# Side-chain swaps in a minibinder against bacterial archease

Target, bacterial archease: MVTMKNKFHFIDHTGDVGVVVFGNSLKELFINAAESLFHILTELENIQEIKSKKVSLQAYSLEELIVDWLNEFIFLFDTQSLLFRRFEIEKLNNCSLEATVWGEEYKEGRHPIKTLIKAVTFHQLEIKEENRNWKAQIIFDL

Starting minibinder, 63 residues: MTLIEQAVLAFRNGGDIDDITKEFRKKAKKVLRKLYGAKEFKKQYDKEYYKFRMKMKEVVKEQ

Predicted starting complex, target first:
């Protein structure tokens, strides 16, 4: 069963990858957004939960927070060769996030690189809550 | 000295990259919001944070 379409699905976007992400809570929205990033980048299910990292973010808006959240993972991959599978968010509101994330170092042969991601930006970023459900549109620049 | 140059210096002096990144985001948001206001800030922050990430990627690989 492909549970990914309950968490996120792709949309047509010229040259980049667009996703719509869902959550029954703000925490779930952020977790599913992070999962979408690693699904684009590699085979998410191949990532073992060997290492942990603390992620602490402060922002003035929810839009800033999700952009910093996703770009942190791109940065950790680029500078430390880290891939993440499990995301435990301890604190999340419109202005701050505290999380522990679990994964491992990239290993050639174990973690195929499907699509390298250049950045997540504010361009066409949307986050909204409707009927107790959260939805975000995110464009991953390639 | 730019914020990116400060980050590079801190890293080369043995600073922790996670702390350096947190400090860069904080300082860059403050400076850019003051310079550009709320509307233009997002575009300028996207540019500066991308430059920061690319520079730090390069510097980390030197070691």
């Amino acid at each position: 069963m492909v549970t990914m379409k309950n968490k996120f699905h792709f949309i047509d976007h010229t040259g980049d990858v667009g996703v719509v992400v869902f959550g029954n809570s703000l925490k779930e929205l952020f977790i599913n957004a992070a999962e979408s990033l690693f699904h684009i980048l590699t085979e998410l299910e191949n990532i073992q939960e060997i290492k942990s990292k603390k992620v602490s973010l402060q922002a003035y808006s929810l839009e800033e927070l999700i952009v910093d959240w996703l770009n942190e993972f791109i940065f950790l991959f680029d500078t430390q060769s880290l891939l993440f599978r499990r995301f435990e968010i301890e604190k999340l509101n419109n202005c701050s996030l505290e999380a522990t994330v679990w994964g491992e170092e990239y290993k050639e042969g174990r973690h195929p690189i499907k699509t390298l991601i250049k950045a997540v930006t504010f361009h066409q970023l949307e986050i909204k809550e409707e009927n107790r459900n959260w939805k975000a549109q995110i464009i991953f620049d390639l | 000295m730019t914020l990116i140059e400060q980050a590079v210096l801190a890293f080369r002096n043995g600073g922790d990259i996670d702390d350096i990144t947190k400090e860069f985001r904080k300082k860059a948001k403050k400076v850019l919001r003051k310079l550009y206001g709320a509307k233009e800030f997002k575009k300028q922050y996207d540019k500066e944070y991308y430059k920061f990430r690319m520079k730090m990627k390069e510097v980390v690989k030197e070691q």

The site centred on a helical stretch of archease carrying acidic Glu64, Asp68, Glu72 and Asp78 and aromatic Phe75. Beside it lay a strand and loop running from Lys118 to His123. The binder met this surface with its second and third helices. All structures and binding changes described here were computed, not measured.

Every swap was made in the binder, on the best design so far, which was initially the starting design.

## Trial 1: arginine 53 to tyrosine

The binder's Arg53 lay against target Phe75, formed a salt bridge with Asp78 and hydrogen-bonded to the Lys118 backbone. With tyrosine, predicted affinity stayed about the same, and arginine was retained.

The ring touched target Ile74, Phe75 and Asp78 and hydrogen-bonded to Asp78. This broader contact may have offset the lost salt bridge and backbone bond.

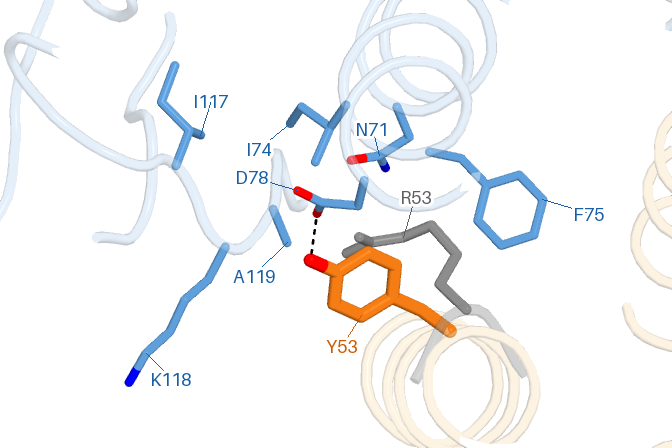
Arginine 53 to tyrosine near target Ile74, Phe75, Asp78 and Lys118, with the old side chain gray, the new one orange and target residues blue. In every panel, a dashed line is a polar contact in that particular model; only those that persist from model to model count as bonds in the text.

## Trial 2: methionine 54 to glutamine

The binder's Met54 only grazed target Asp78. With glutamine, the modelled complex weakened sharply, and the swap was dropped.

The variant could not be placed reliably on the target. So faint an original contact does not explain the loss.

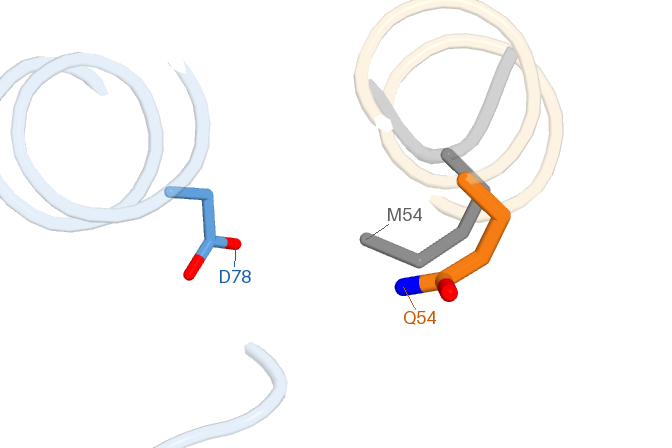
Methionine 54 to glutamine beside target Asp78.

## Trial 3: methionine 54 to isoleucine

The same methionine, at the fringe of target Asp78, next became isoleucine. Against the best design so far, this was predicted to lose heavily on binding.

Again no dependable placement emerged. Hydrophobicity alone was evidently insufficient, and methionine, which stayed, may suit the binder's own helix better.

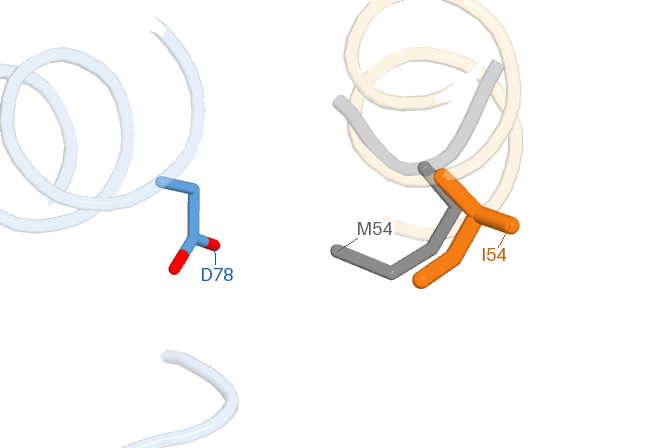
Methionine 54 to isoleucine beside target Asp78.

## Trial 4: threonine 21 to lysine and glutamine 44 to methionine

The binder's Thr21 rested against target Phe75, while its Gln44 had no lasting target contact. According to the model, the pair probably enhanced recognition greatly, and both swaps were carried forward.

Lys21 still touched Phe75 and reached target Glu72 to form a salt bridge, a natural role for a long, positively tipped side chain. Met44 stayed clear of the target, and the binder's Tyr45 lost its hydrogen bond to target Asp68. The new bridge is a plausible cause, but neither swap was tested alone.

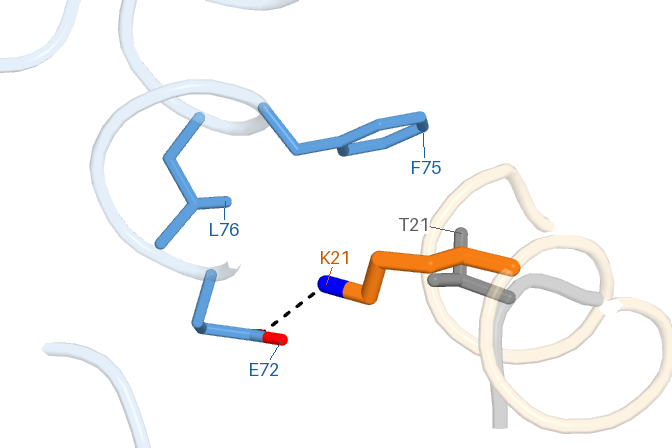
Threonine 21 to lysine near target Glu72, Phe75 and Leu76.

## Trial 5: lysine 42 to valine

The binder's Lys42 leaned on target Phe122. The valine variant had lower predicted affinity than the best design so far and was set aside.

Valine also touched Phe122, so the contacts do not account for the decline.

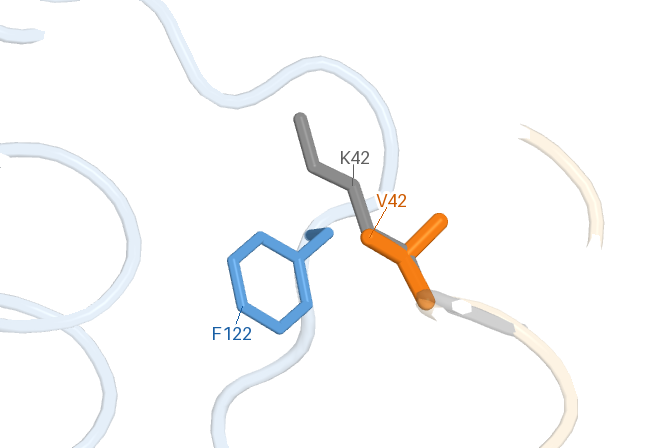
Lysine 42 to valine beside target Phe122.

## Trial 6: lysine 29 to asparagine

The binder's Lys29 formed salt bridges with both Glu64 and Asp68 of the target. With asparagine, predicted affinity fell steeply, so lysine stayed.

The model found no convincing arrangement for the complex. A short, neutral amide presumably could not replace a positive charge shared between two acids.

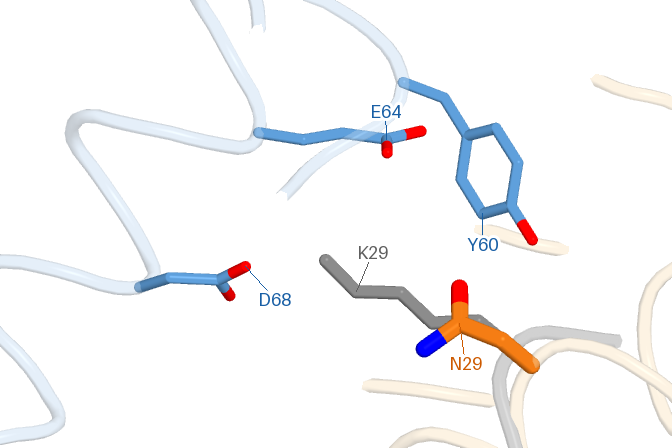
Lysine 29 to asparagine near target Tyr60, Glu64 and Asp68.

## Trial 7: arginine 53 to isoleucine

The binder's Arg53 now touched target Ile74 as well as Phe75, and still bonded to Asp78 and the Lys118 backbone. Isoleucine left the modelled complex much weaker and was rejected.

It reached only Phe75, and the binder's Met56 lost contact with that ring. Unlike tyrosine, isoleucine offered Asp78 no hydrogen bond, which may explain their different outcomes.

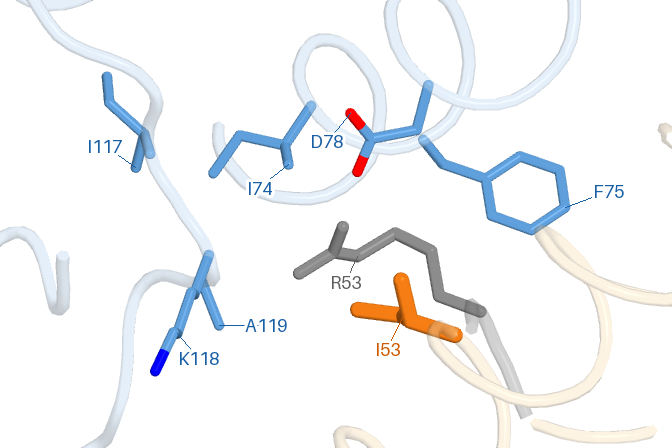
Arginine 53 to isoleucine near target Ile74, Phe75, Asp78 and Lys118.

## Trial 8: lysine 22 to leucine

The binder's Lys22 just brushed target Ser56. Leucine was predicted to lose by a wide margin to the best design so far and was not kept.

Its contact with Ser56 was equally faint, leaving the result unexplained.

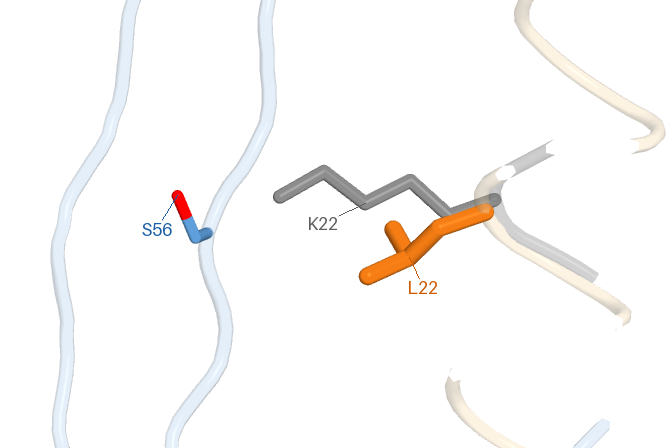
Lysine 22 to leucine beside target Ser56.

## Trial 9: aspartate 18 to threonine

The binder's Asp18 formed a salt bridge with target Lys53 and a hydrogen bond with Gln80, but sat near the like charge of Glu72. In the model, threonine probably impaired recognition severely, and aspartate remained.

The variant's position on the target was uncertain. Losing the acid's favorable contacts may have outweighed any relief from repulsion, although those contacts came and went in other variants.

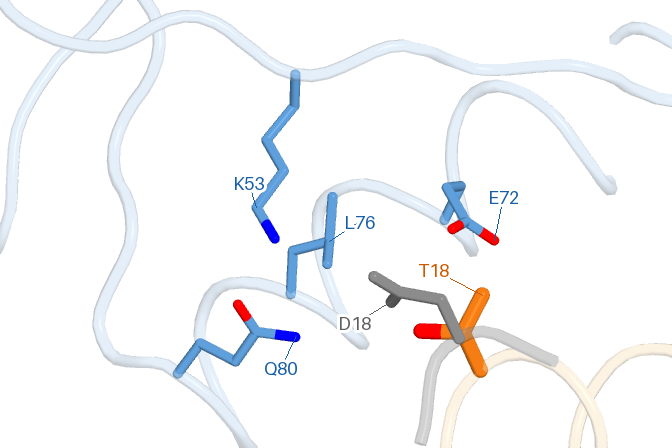
Aspartate 18 to threonine near target Lys53, Glu72 and Gln80.

## Trial 10: lysine 21 to proline and arginine 33 to methionine

The binder's Lys21 touched target Phe75 and paired with Glu72, while its Arg33 lay against target Tyr60 and paired with Glu64. Predicted affinity was far lower for the double variant, which was discarded.

No trustworthy complex emerged. Both swaps removed a charge facing an acid, and proline tends to disrupt helices, but their effects could not be separated.

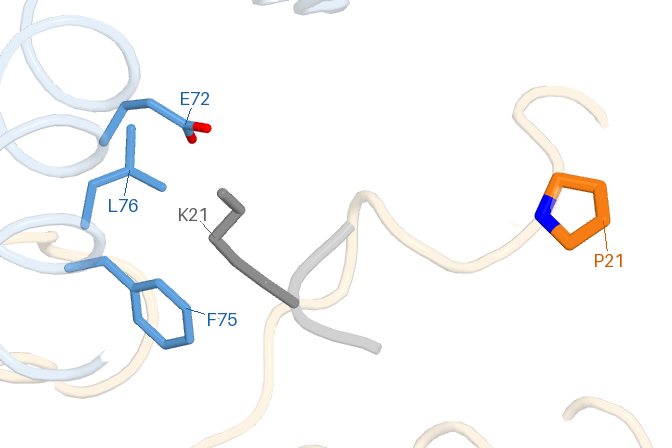
Lysine 21 to proline near target Glu72, Phe75 and Leu76, with the variant overlaid on the earlier design's pose.

## Trial 11: arginine 33 to lysine

The binder's Arg33, in contact with target Tyr60 and Glu64, was this time swapped alone. Predicted affinity rose, and the lysine variant became the best design so far.

Lys33 kept the Glu64 salt bridge but left Tyr60. The binder's Lys22 settled against target Ser56 and its Lys29 against Glu64, while its Ile17 and Asp18 lost contact with target Thr79 and Gln80, respectively. The smaller charged group may have let the helix seat more comfortably.

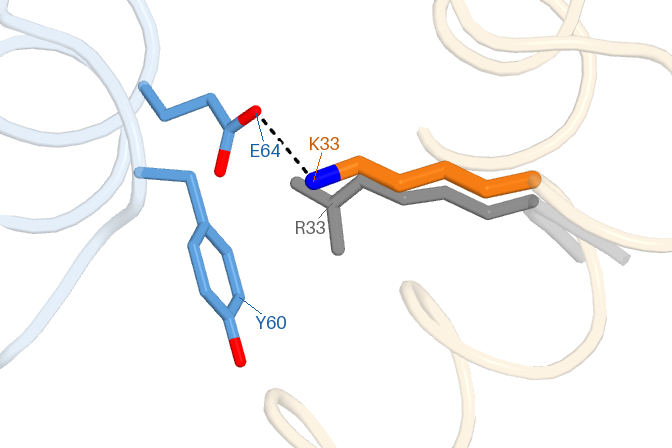
Arginine 33 to lysine near target Tyr60 and Glu64.

## Trial 12: aspartate 46 to glutamine and lysine 57 to histidine

The binder's Asp46 touched target Thr121 and hydrogen-bonded to the Phe122 backbone, while its Lys57 rested on target Asp78. Together the swaps weakened the modelled complex, and neither was kept.

Gln46 preserved its predecessor's contacts and also lay against Phe122. His57 hydrogen-bonded to both the side chain and backbone of Asp78. Each swap gave up a full charge, which may have mattered more than these additions, though the cost could not be assigned to either.

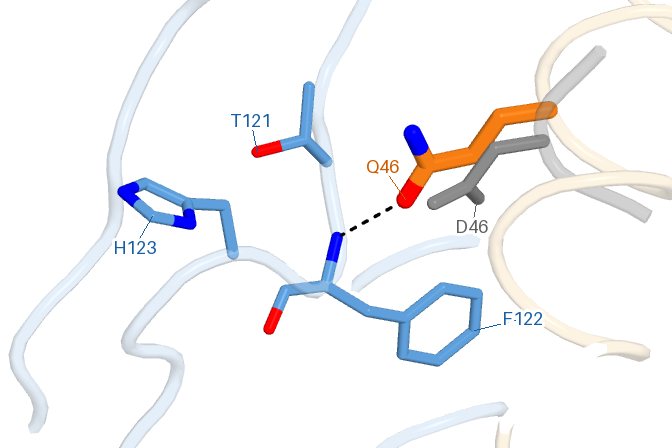
Aspartate 46 to glutamine near target Thr121, Phe122 and His123.

## Trial 13: lysine 42 to phenylalanine

The binder's Lys42, alongside target Phe122, was given an aromatic replacement. This variant was expected to bind much less well than the best design so far and was dropped.

The new ring did meet Phe122. Since valine had also kept that contact and lost ground, lysine's charge or flexibility may have mattered.

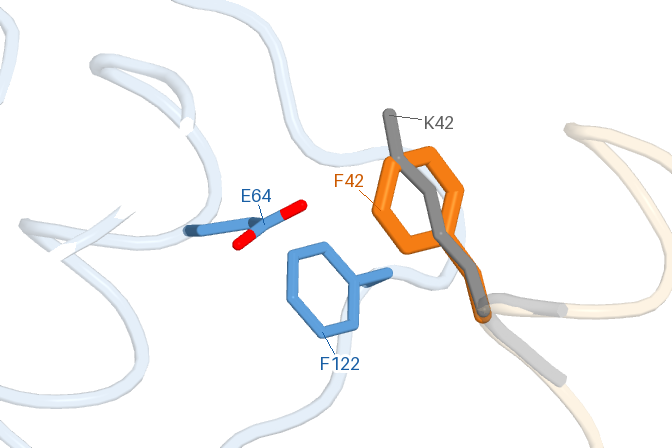
Lysine 42 to phenylalanine near target Glu64 and Phe122.

## Trial 14: lysine 29 to arginine and arginine 53 to methionine

The binder's Lys29 bridged target Glu64 and Asp68, while its Arg53 engaged target Ile74, Phe75, Asp78 and Lys118. The model indicated that the pair probably harmed recognition badly, and both were rejected.

Arg29 kept both bridges and added contacts with target Ala59, Tyr60 and the Gln58 backbone. Met53 touched target Phe75 and Ala119 but made no polar bonds. That echoed isoleucine at 53, although Arg29 could also have contributed to the loss.

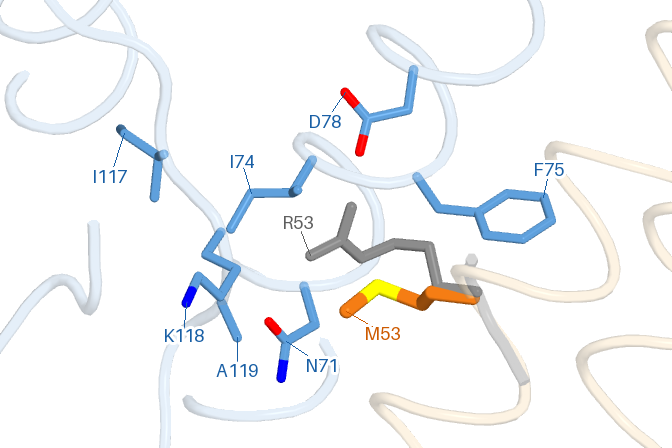
Arginine 53 to methionine near target Phe75, Asp78, Lys118 and Ala119.

## Trial 15: phenylalanine 41 to valine and lysine 61 to histidine

The binder's Phe41 and Lys61 made only glancing contact with target Glu64 and Asp78, respectively. The double variant had far lower predicted affinity and went no further.

It could not be positioned with any certainty. These marginal contacts give no clear reason, nor do they show which swap was responsible.

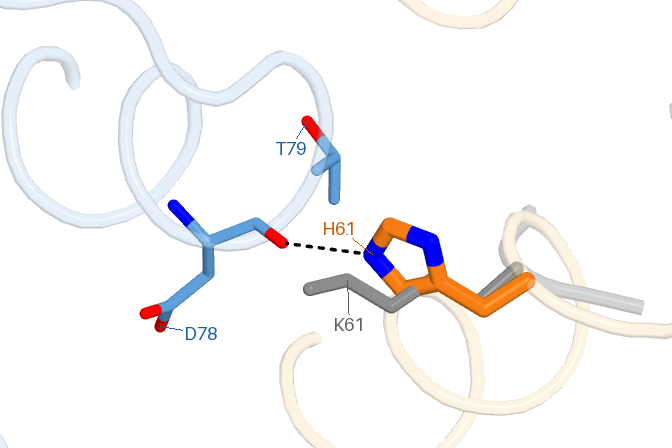
Lysine 61 to histidine near target Asp78 and Thr79.

## Trial 16: aspartate 46 to glutamate

The binder's Asp46 touched target Thr121 and hydrogen-bonded to the Phe122 backbone. With glutamate, predicted affinity went up, and the swap was carried forward.

Glu46 kept both contacts and also lay against Phe122. Its extra methylene group probably improved the fit while preserving the negative charge.

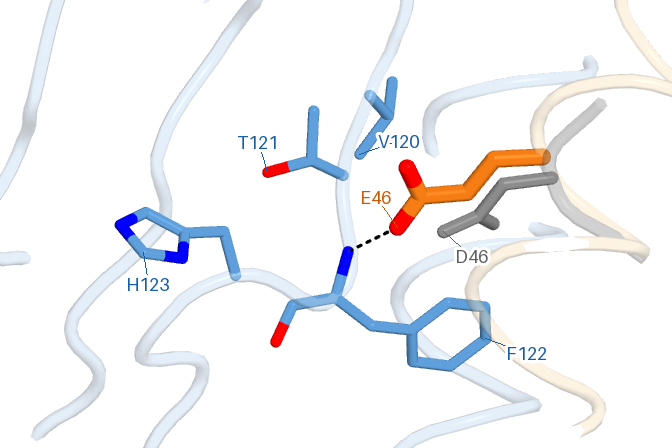
Aspartate 46 to glutamate near target Val120, Thr121, Phe122 and His123.

## Trial 17: glutamate 46 to glutamine

The binder's Glu46 rested on target Thr121 and Phe122 and bonded to the latter's backbone. Glutamine greatly weakened the modelled complex, so glutamate stayed.

Gln46 made the same contacts, though others shifted along the binder's second helix. With size nearly unchanged, charge is the likely difference, since a carboxylate generally accepts a backbone hydrogen bond more strongly than an amide does.

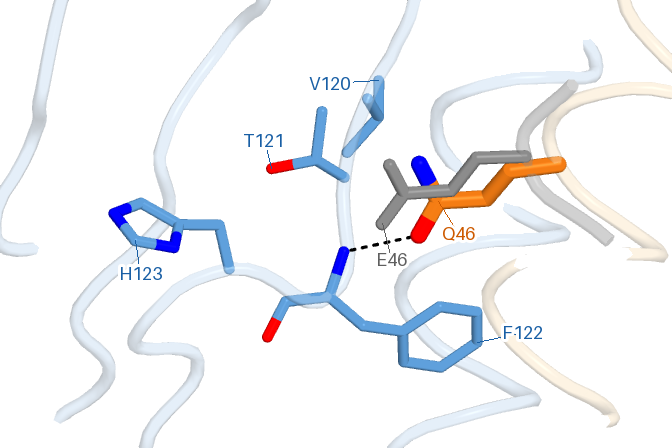
Glutamate 46 to glutamine near target Val120, Thr121, Phe122 and His123.

## Trial 18: glutamate 46 to lysine

The charge of the binder's Glu46, beside target Thr121 and Phe122, was then reversed. Against the best design so far, lysine was predicted to lose heavily, and it was not adopted.

Lys46 still touched Thr121 and formed a salt bridge with target Asp141, but lost Phe122 and its backbone bond. The new bridge apparently could not replace an acid at this loop.

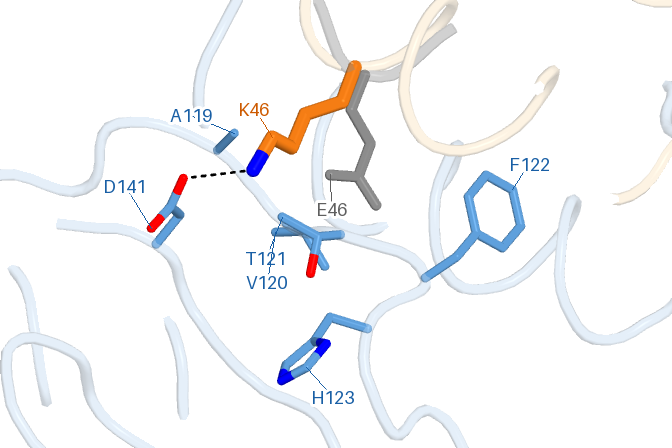
Glutamate 46 to lysine near target Thr121, Phe122 and Asp141.

## Trial 19: lysine 29 to glutamate

The binder's Lys29 paired with target Glu64 and Asp68. In the model, glutamate probably impaired recognition greatly, and lysine was retained.

Glu29 touched target Tyr60, but both salt bridges were gone and its negative charge sat near Glu64. Together with the asparagine result, this suggested that the position needs a positive charge.

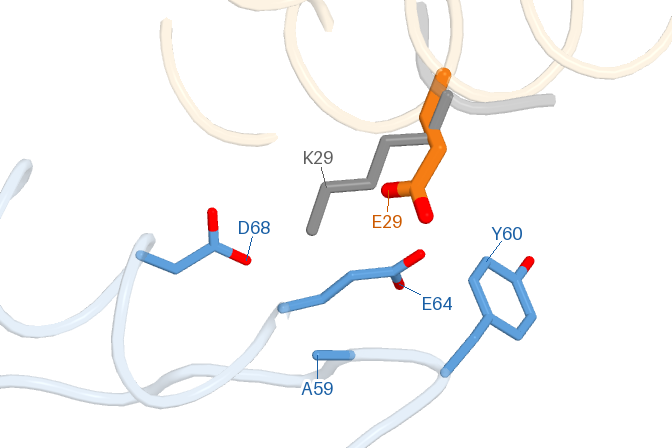
Lysine 29 to glutamate near target Tyr60, Glu64 and Asp68.

## The resulting design

The overall best came from trial 16: MTLIEQAVLAFRNGGDIDDIKKEFRKKAKKVLKKLYGAKEFKKMYEKEYYKFRMKMKEVVKEQ

It carried threonine 21 to lysine, arginine 33 to lysine, glutamine 44 to methionine and aspartate 46 to glutamate. Its interface was modelled with confidence, and its predicted binding was far better than the starting design's.

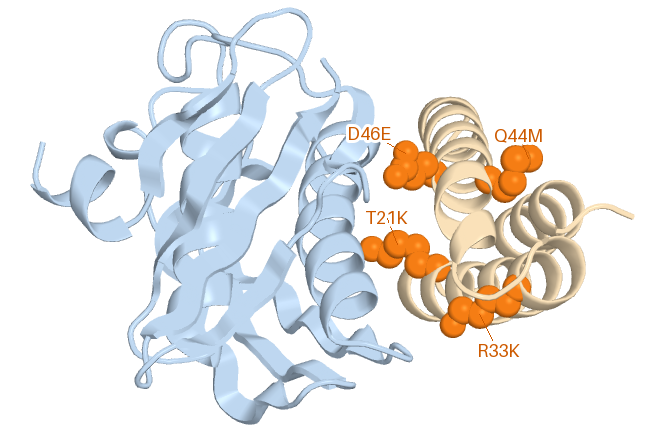
The whole final complex, with the target pale blue, the binder pale orange and side chains that differ from the start as orange spheres.

## What this target wants from a binder

The predictions favor positive charges along the target's acidic helix: binder Lys21 at Glu72, Lys29 between Glu64 and Asp68, and Lys33 at Glu64. Binder position 53 appears to need a side chain that both covers target Ile74 and Phe75 and bonds to Asp78, as arginine and tyrosine did. At the target's Thr121 and Phe122, the predictions favor an acid at binder position 46, preferably glutamate, with lysine at 42.

The binder's Ile17, Phe52 and Met56 supplied hydrophobic cover for target Phe75, although they were never varied.

The predictions argue against a neutral or acidic residue at binder position 29, a neutral or basic one at 46, and purely hydrophobic ones at 42 or 53. They also favor keeping the binder's Asp18, Lys22 and Met54, whose replacement was costly despite their shifting or faint contacts.